# Designing a Minibinder Against an AraC Family Regulator

A tryptophan offers its broad ring from one strand of our target, an AraC family transcriptional regulator from Bacteroides. We begin with an 85-residue minibinder set against it. Every structure and outcome here is computed, and none comes from a binding experiment.

The target, possibly a single domain of the protein: MKRYASHFLFLPGHGCLKQYVVEMDEGQGASRVFPLTEEVENTEWLPGVIVLLPFEEAHLGQETVGLSFDKCHNILTAVPPGIEEELPYLVPWLFSPFDFTTMQPGAGTQRKLLQ

The starting binder: SRLERKERIFQKIMFKEVKRIFKKNGLWDFIDEEKQEALKKIIKRPRGEALFMTKLLDLLPEGKSLSDEDALEIRRKFKRLRGKL

A model of the two together, with the target as the first chain:
């Protein structure tokens, strides 16, 4: 399984998880998200913010989906209830470079599908 | 042993690099004596970049972080130097 970590894992509509890993199931969405407290195999650390988006929203591009980072200032202490059931339908996008002063994407921010 | 000496050299270089980059970002003043000891363990114990970067950034107070560019520089240095051991 491939795993990713970054500065933050952003769950739109909820907030950001700090020090979390997103684990990918082969050919599907995310399988789990968990805190990175010990060595985990096949884990890449990437600068920026990882955003979990529904498959449909990920294909429409940022300009047409209406993605908002306003809740990225909300630092979560645990995965919100109900998120685990949604993970198979979510895909990770890396937004980089990211503006950590404003907790918003900047003018030069690019997005990249991590799967 | 030769391996032990190489490990000490690695740890010294990494500590200096983290300190340099944290100073460049105005972040070293948040790293007190206790956190400096923690940093030495964070350099010594993790083998992979993900655990290393995660524990490193946890040393910083709420609302403080490295830019993407500087975080990448630290990650790259750790990966390169660790790979020589």
């Amino acid at each position: 399984m491939k795993r990713y970590a970054s500065h933050f894992l952003f769950l739109p509509g909820h907030g950001c998880l700090k020090q979390y890993v997103v684990e990918m199931d082969e050919g599907q969405g995310a399988s789990r998200v968990f805190p990175l407290t010990e060595e985990v195999e096949n884990t890449e650390w990437l600068p920026g913010v990882i955003v979990l988006l529904p498959f449909e929203e990920a294909h429409l591009g940022q300009e047409t989906v209406g993605l908002s980072f306003d809740k990225c200032h909300n630092i979560l202490t645990a995965v919100p209830p109900g998120i685990e059931e949604e993970l198979p339908y979510l895909v990770p996008w890396l937004f980089s470079p990211f503006d950590f002063t404003t907790m918003q994407p900047g003018a030069g921010t690019q997005r990249k599908l991590l799967q | 042993s030769r391996l032990e000496r190489k490990e000490r050299i690695f740890q010294k270089i990494m500590f200096k690099e983290v300190k340099r980059i944290f100073k460049k970002n105005g972040l070293w003043d948040f790293i007190d004596e206790e956190k400096q000891e923690a940093l030495k363990k964070i350099i010594k114990r993790p083998r992979g970049e993900a655990l290393f970067m995660t524990k490193l950034l946890d040393l910083l107070p709420e609302g403080k972080s490295l830019s993407d560019e500087d975080a990448l520089e630290i990650r790259r240095k750790f990966k390169r130097l660790r790979g020589k051991l």

That tryptophan is target W45, and binder helices 3 and 4 both lean on it. Each variant is compared with the parent sequence, meaning the best design so far.

## 1. L51G

Is the L51G variant better, worse or a tie?

Prediction: Far worse. In helix 3, binder L51 rests against the target loop of T37, E38 and E39. With glycine, the binder has no reliable placement. Glycine removes the side chain and makes a helix more flexible, and either could be responsible. The parent sequence stays.

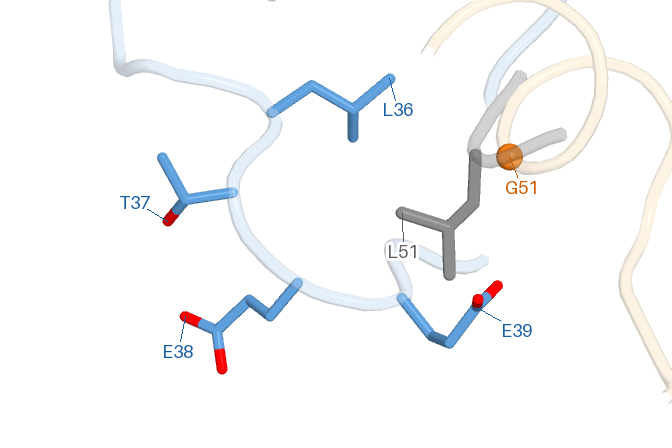
Binder substitution L51G, with the old side chain in gray, the new residue in orange and target L36, T37, E38 and E39 in blue. Each close-up shows one of several predicted models, with close polar atoms joined by dashes; only those that persist from model to model count as bonds in the text.

## 2. L51N/D68Y

If we swap in L51N/D68Y, does the binder hold on any differently?

Prediction: Yes, it loses hold badly. Binder D68, in helix 4, touches target P47 and P97 and hydrogen-bonds to target S96 and the F98 backbone. The variant finds no convincing arrangement. Tyrosine may be too bulky there, or asparagine may replace leucine's packing poorly. We keep neither.

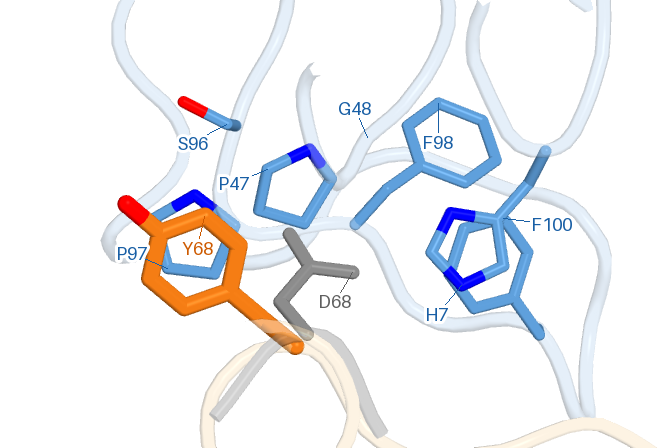
D68Y among target P47, S96, P97 and F98.

## 3. A50I/L51D/D68N

Which label fits A50I/L51D/D68N: beneficial, detrimental or neutral?

Prediction: Strongly detrimental. Binder A50, small and seated against target T43, becomes bulky. Aspartate brings negative charge toward target E38 and E39, while binder position 68 loses its charge. Any of these could hurt, and the modelled complex is too uncertain to separate them.

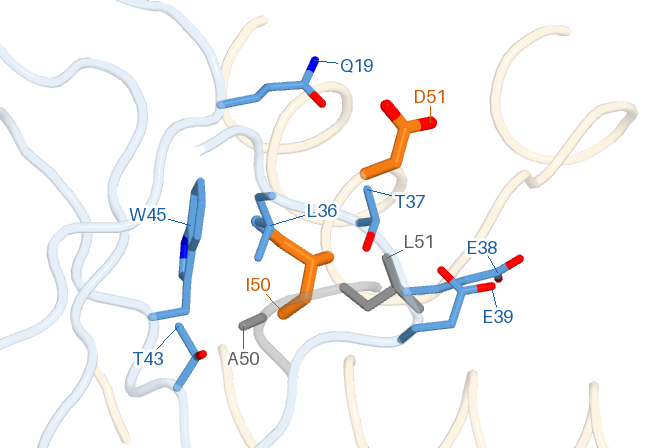
A50I and L51D near target T37, E38, E39 and T43.

## 4. L66V/D68E

Before L66V/D68E goes on the order sheet, does it hurt binding?

Prediction: No, it helps. Binder loop residue L66 only grazes target H7 and F100, whereas V66 hydrogen-bonds to H7 through its backbone. Binder E68 keeps aspartate's hydrogen bonds and extends its packing to target G48, S96 and F100, plausibly through its extra length.

Elsewhere, the binder's L60 backbone bonds to target K18, while binder E49 and S65 lose hydrogen bonds. Neither substitution can claim the credit alone, and both enter the parent sequence.

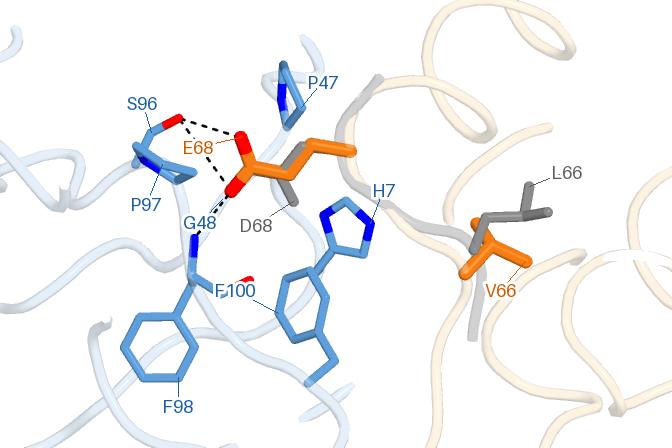
L66V and D68E with target H7, G48, S96, F98 and F100.

## 5. K64G

How would you tag K64G: better, worse or tie?

Prediction: Worse. Binder K64 merely brushes target F8, and glycine makes no lasting contact. So small a loss hardly explains the result, though glycine may loosen this binder loop. Lysine stays.

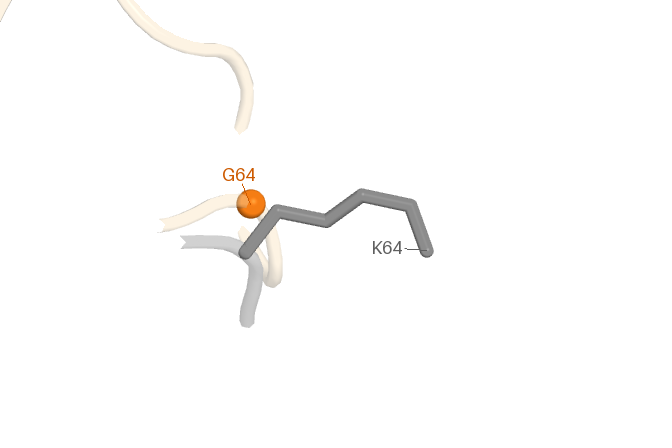
K64G, with no target residue near enough to draw.

## 6. D58N

Does swapping in D58N change the binder's grip?

Prediction: Yes, it holds on better. In the parent sequence, D58 of helix 3 forms a salt bridge with target K18. Asparagine instead lies against target Q19 and hydrogen-bonds to it, while binder K55 and S65 pick up contacts with target T37 and F8, respectively. An amide can both donate and accept hydrogen bonds, which may suit a glutamine partner. We carry N58 forward.

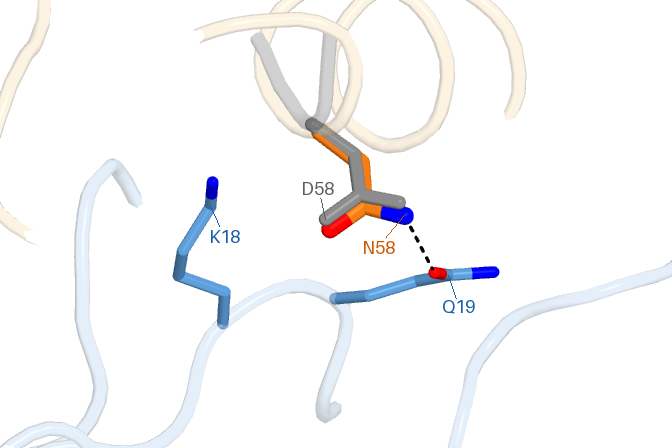
D58N beside target K18 and Q19.

## 7. T54S

Is T54S beneficial, detrimental or neutral?

Prediction: Strongly detrimental. Binder T54, in helix 3, sits against target Q19 and L36. Serine retains both and even adds a hydrogen bond to the L36 backbone. However, binder R47 and N58 lose their hydrogen bonds to target E39 and Q19, and binder K55 leaves target T37. Threonine's methyl group may set how the whole helix sits, so an added bond need not mean a gain.

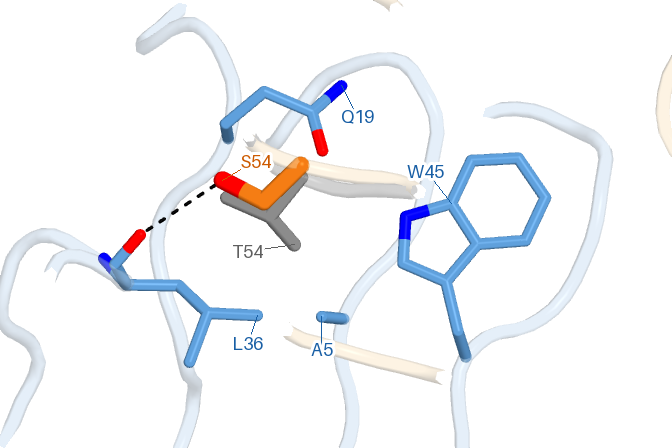
T54S with target A5, Q19, L36 and W45.

## 8. M53I/K55S

Suppose we order M53I/K55S: does binding suffer?

Prediction: Yes, severely. At binder position 53 in helix 3, isoleucine still meets target W45, as methionine does. Binder S55 gives up lysine's contact with target T37, and the binder's R47 backbone lets go of target E39. A branched side chain may fit the ring less well, but the shortening at 55 could matter as much.

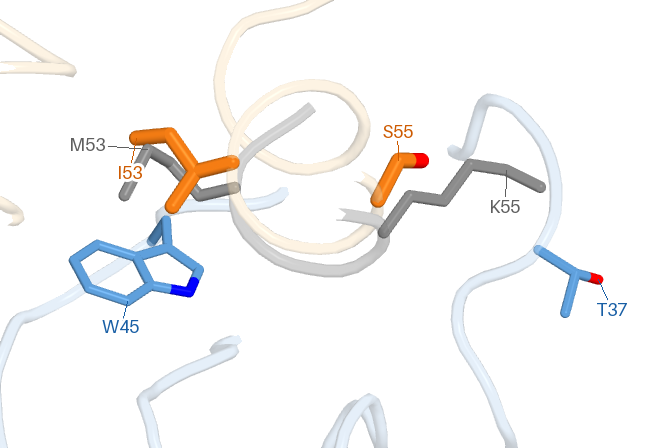
M53I and K55S with target T37 and W45.

## 9. K55D/E68I

Better, worse or tie for K55D/E68I?

Prediction: Far worse. No dependable complex emerges. Isoleucine's side chain cannot reproduce the hydrogen bonds from binder E68 to target S96 and F98. Aspartate also reverses the charge beside target T37, in a loop that is already acidic. Either change may contribute.

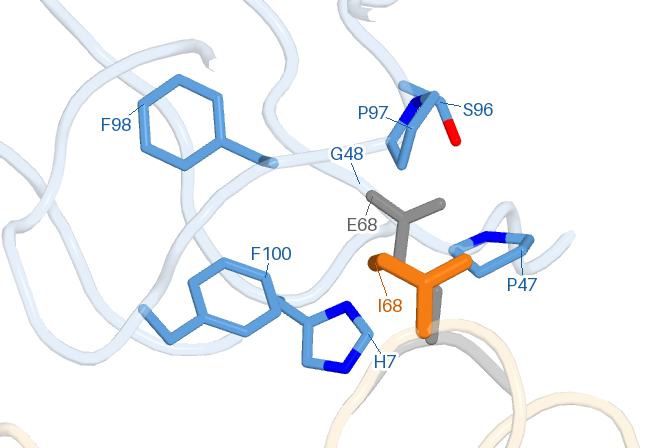
E68I among target P47, S96, P97, F98 and F100.

## 10. P61E/R75F

With P61E/R75F swapped in, is the hold any different?

Prediction: Yes, it is much poorer. Binder R75, in helix 4, hydrogen-bonds to the backbone of target W45, which a phenylalanine side chain cannot do. Binder P61 scarcely reaches target K18 but may stiffen its own loop. The variant cannot be placed with confidence, leaving both explanations open.

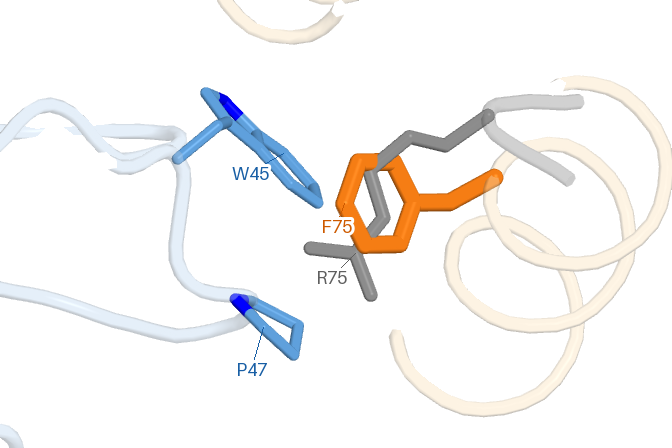
R75F beside target W45 and P47.

## 11. P46S/L57F/E68D

Would you call P46S/L57F/E68D beneficial, detrimental or neutral?

Prediction: Beneficial. Binder loop position 46 only skims target E39, before and after. In helix 3, F57 inherits leucine's partners, target H7 and W45, and its ring may suit those aromatic neighbours. Binder D68 keeps target P47 and P97 but loses glutamate's hydrogen bonds.

Meanwhile, binder E49 regains its bond to the target W45 backbone and binder E62 forms a salt bridge with target K18, although packing against target T37 disappears. The gain belongs to the combination, which becomes the parent sequence.

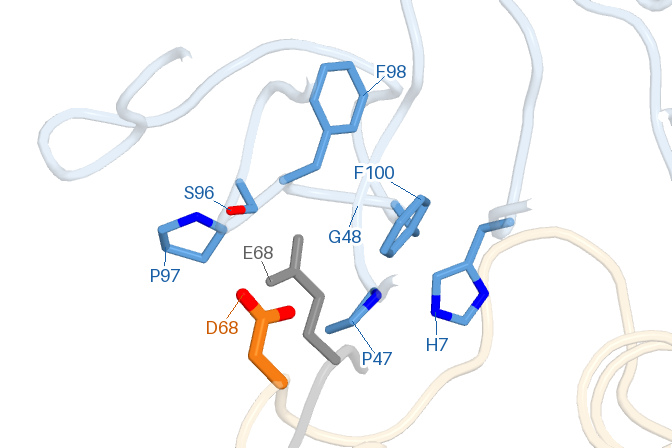
E68D with target P47, S96, P97 and F98.

## 12. F57Y

Before we order F57Y, does it harm binding?

Prediction: No, it is essentially neutral. Tyrosine meets target H7 and W45 just as phenylalanine does, and the binder's T54 backbone gains a hydrogen bond to target Q19. The hydroxyl seems to be accommodated without clear benefit, so F57 stays.

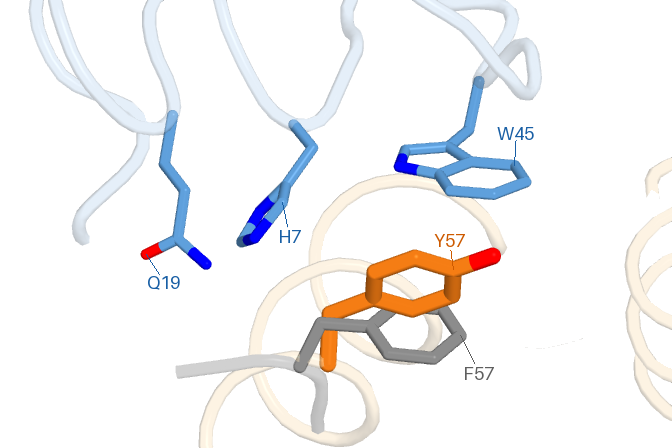
F57Y with target H7, Q19 and W45.

## 13. A50Q/F57L

Which tag goes on A50Q/F57L: better, worse or tie?

Prediction: Far worse. Binder Q50 keeps target T43, reaches target L36 and bonds to the V40 backbone. Binder L57 still contacts target H7 and W45. Yet binder E49 loses its hydrogen bond, and binder E62 and R75 lose salt bridges with target K18 and E44. The larger glutamine may shift the helix, or the missing ring may be the cost.

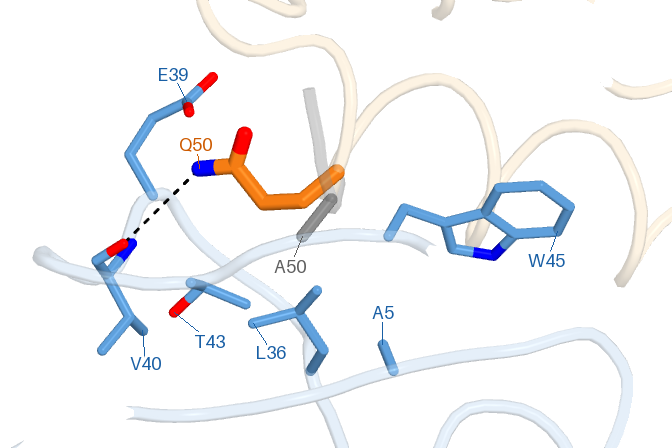
A50Q with target L36, V40, T43 and W45.

## 14. L72F

If L72F goes in, does the binder hold the target differently?

Prediction: Not really; it is about the same. Binder L72, in helix 4, lies against target P47. Phenylalanine also reaches target L46, but binder R75 stops packing against target W45. These changes may offset each other, and we retain leucine.

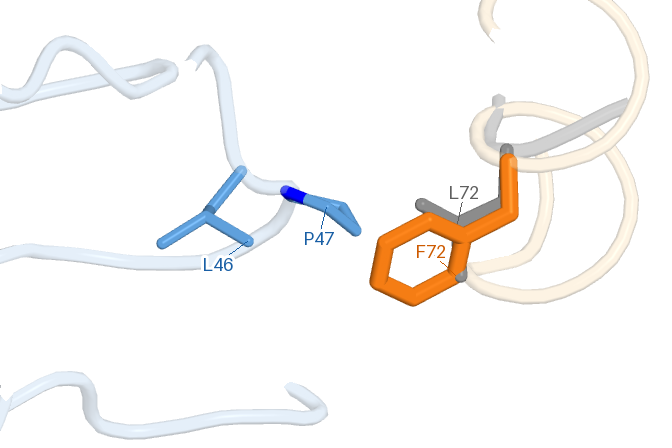
L72F beside target L46 and P47.

## 15. G48F/A50T/F57Q

Beneficial, detrimental or neutral: where does G48F/A50T/F57Q belong?

Prediction: Strongly detrimental. Binder G48 offers its loop backbone to target E39, possibly in a shape that phenylalanine adopts poorly. Threonine adds bulk at binder position 50, and glutamine removes the ring at 57. With no trustworthy binding geometry, we cannot single out a cause.

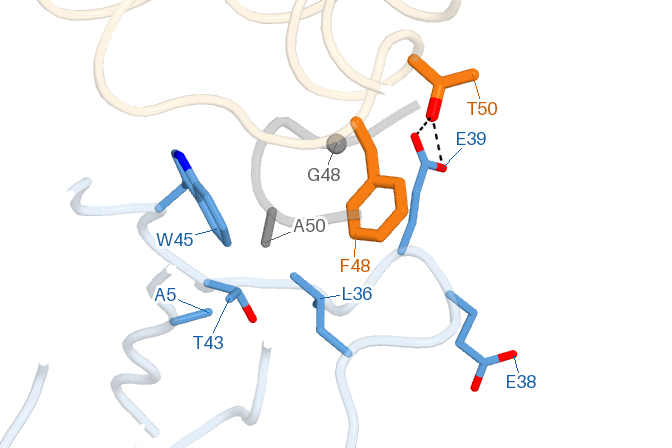
G48F and A50T near target E38, E39 and T43.

## 16. D68I/L72E

Would putting D68I/L72E on the order sheet cost us binding?

Prediction: Yes, a great deal. Binder I68 still touches target P47 and P97, but binder E72 largely withdraws from P47. Binder R75 loses both its salt bridge to target E44 and its bond to the W45 backbone. Exchanging acidic and hydrophobic character at these positions may unsettle helix 4.

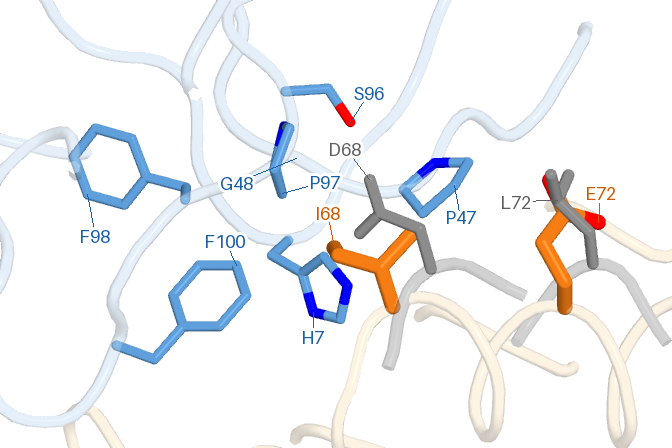
D68I and L72E with target P47, S96 and P97.

## 17. N58Y/D68P/L72K

Does N58Y/D68P/L72K come out better, worse or tied?

Prediction: Far worse. Binder Y58 rests against target K18 and Q19 without asparagine's hydrogen bonds to them. Binder P68 and K72 preserve the contacts with the target's prolines. The lost bonds may matter, as may proline's backbone constraints or lysine's charge in helix 4.

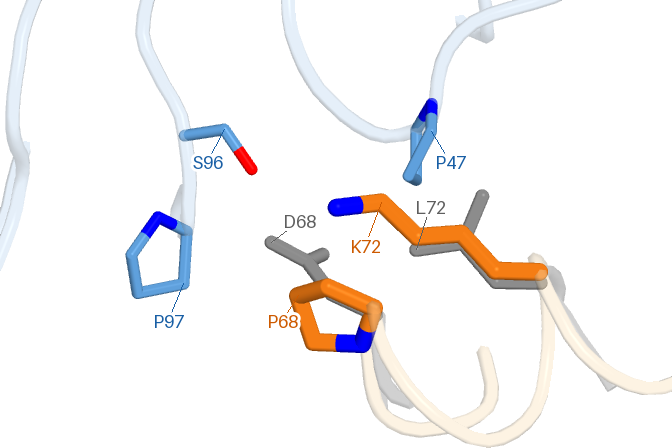
D68P and L72K with target P47, S96 and P97.

## 18. N58T

Swap in N58T: does the grip change?

Prediction: Not really; it is much as before. Binder T58 gives up the hydrogen bonds to target K18 and Q19 and only grazes Q19. The contacts do not explain the tie, but it warns against blaming the previous variant on those bonds alone. N58 stays.

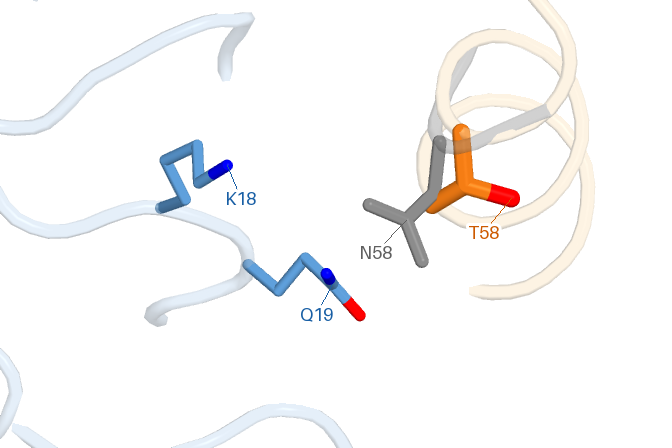
N58T beside target K18 and Q19.

## What the target wants

The best design is variant 11, which is predicted to be far better than the start and has a confidently modelled interface. It carries P46S/L57F/D58N/L66V, with position 68 back at aspartate.

Its sequence: SRLERKERIFQKIMFKEVKRIFKKNGLWDFIDEEKQEALKKIIKRSRGEALFMTKLFNLLPEGKSVSDEDALEIRRKFKRLRGKL

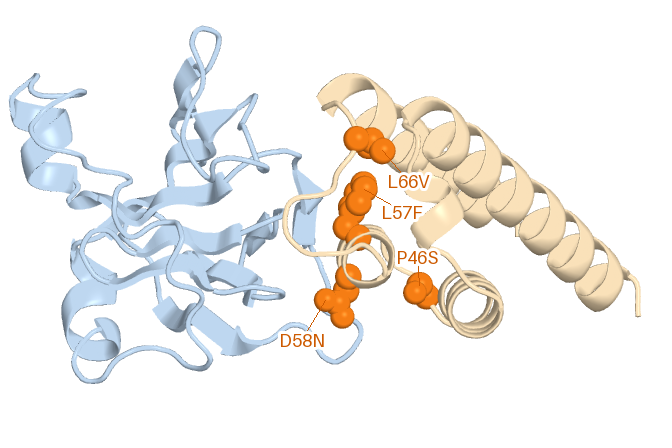
The final complex, with the target in pale blue, the binder in pale orange and side chains that differ from the start as orange spheres.

The predictions favor a binder that surrounds target W45. Its M53, A71 and an aromatic residue at 57, phenylalanine or tyrosine, supply packing, while its E49 and R75 bond to the tryptophan's backbone and R75 pairs with target E44.

Along the target loop from L36 to E39, they favor binder L51 and T54, where trimming to glycine and serine, respectively, is very costly. Small residues at binder 48 and 50 also look preferable, though that evidence comes from combined substitutions.

Near target Q19, neutral asparagine or threonine at binder 58 is favored over aspartate. Beside target P47 and P97, the better designs have aspartate or glutamate at binder 68 and leucine or phenylalanine at 72. The predictions discourage glycine at binder 64 and, less certainly, new negative charge facing the target's acidic loop, a charge at 72, or loss of the acid at 68.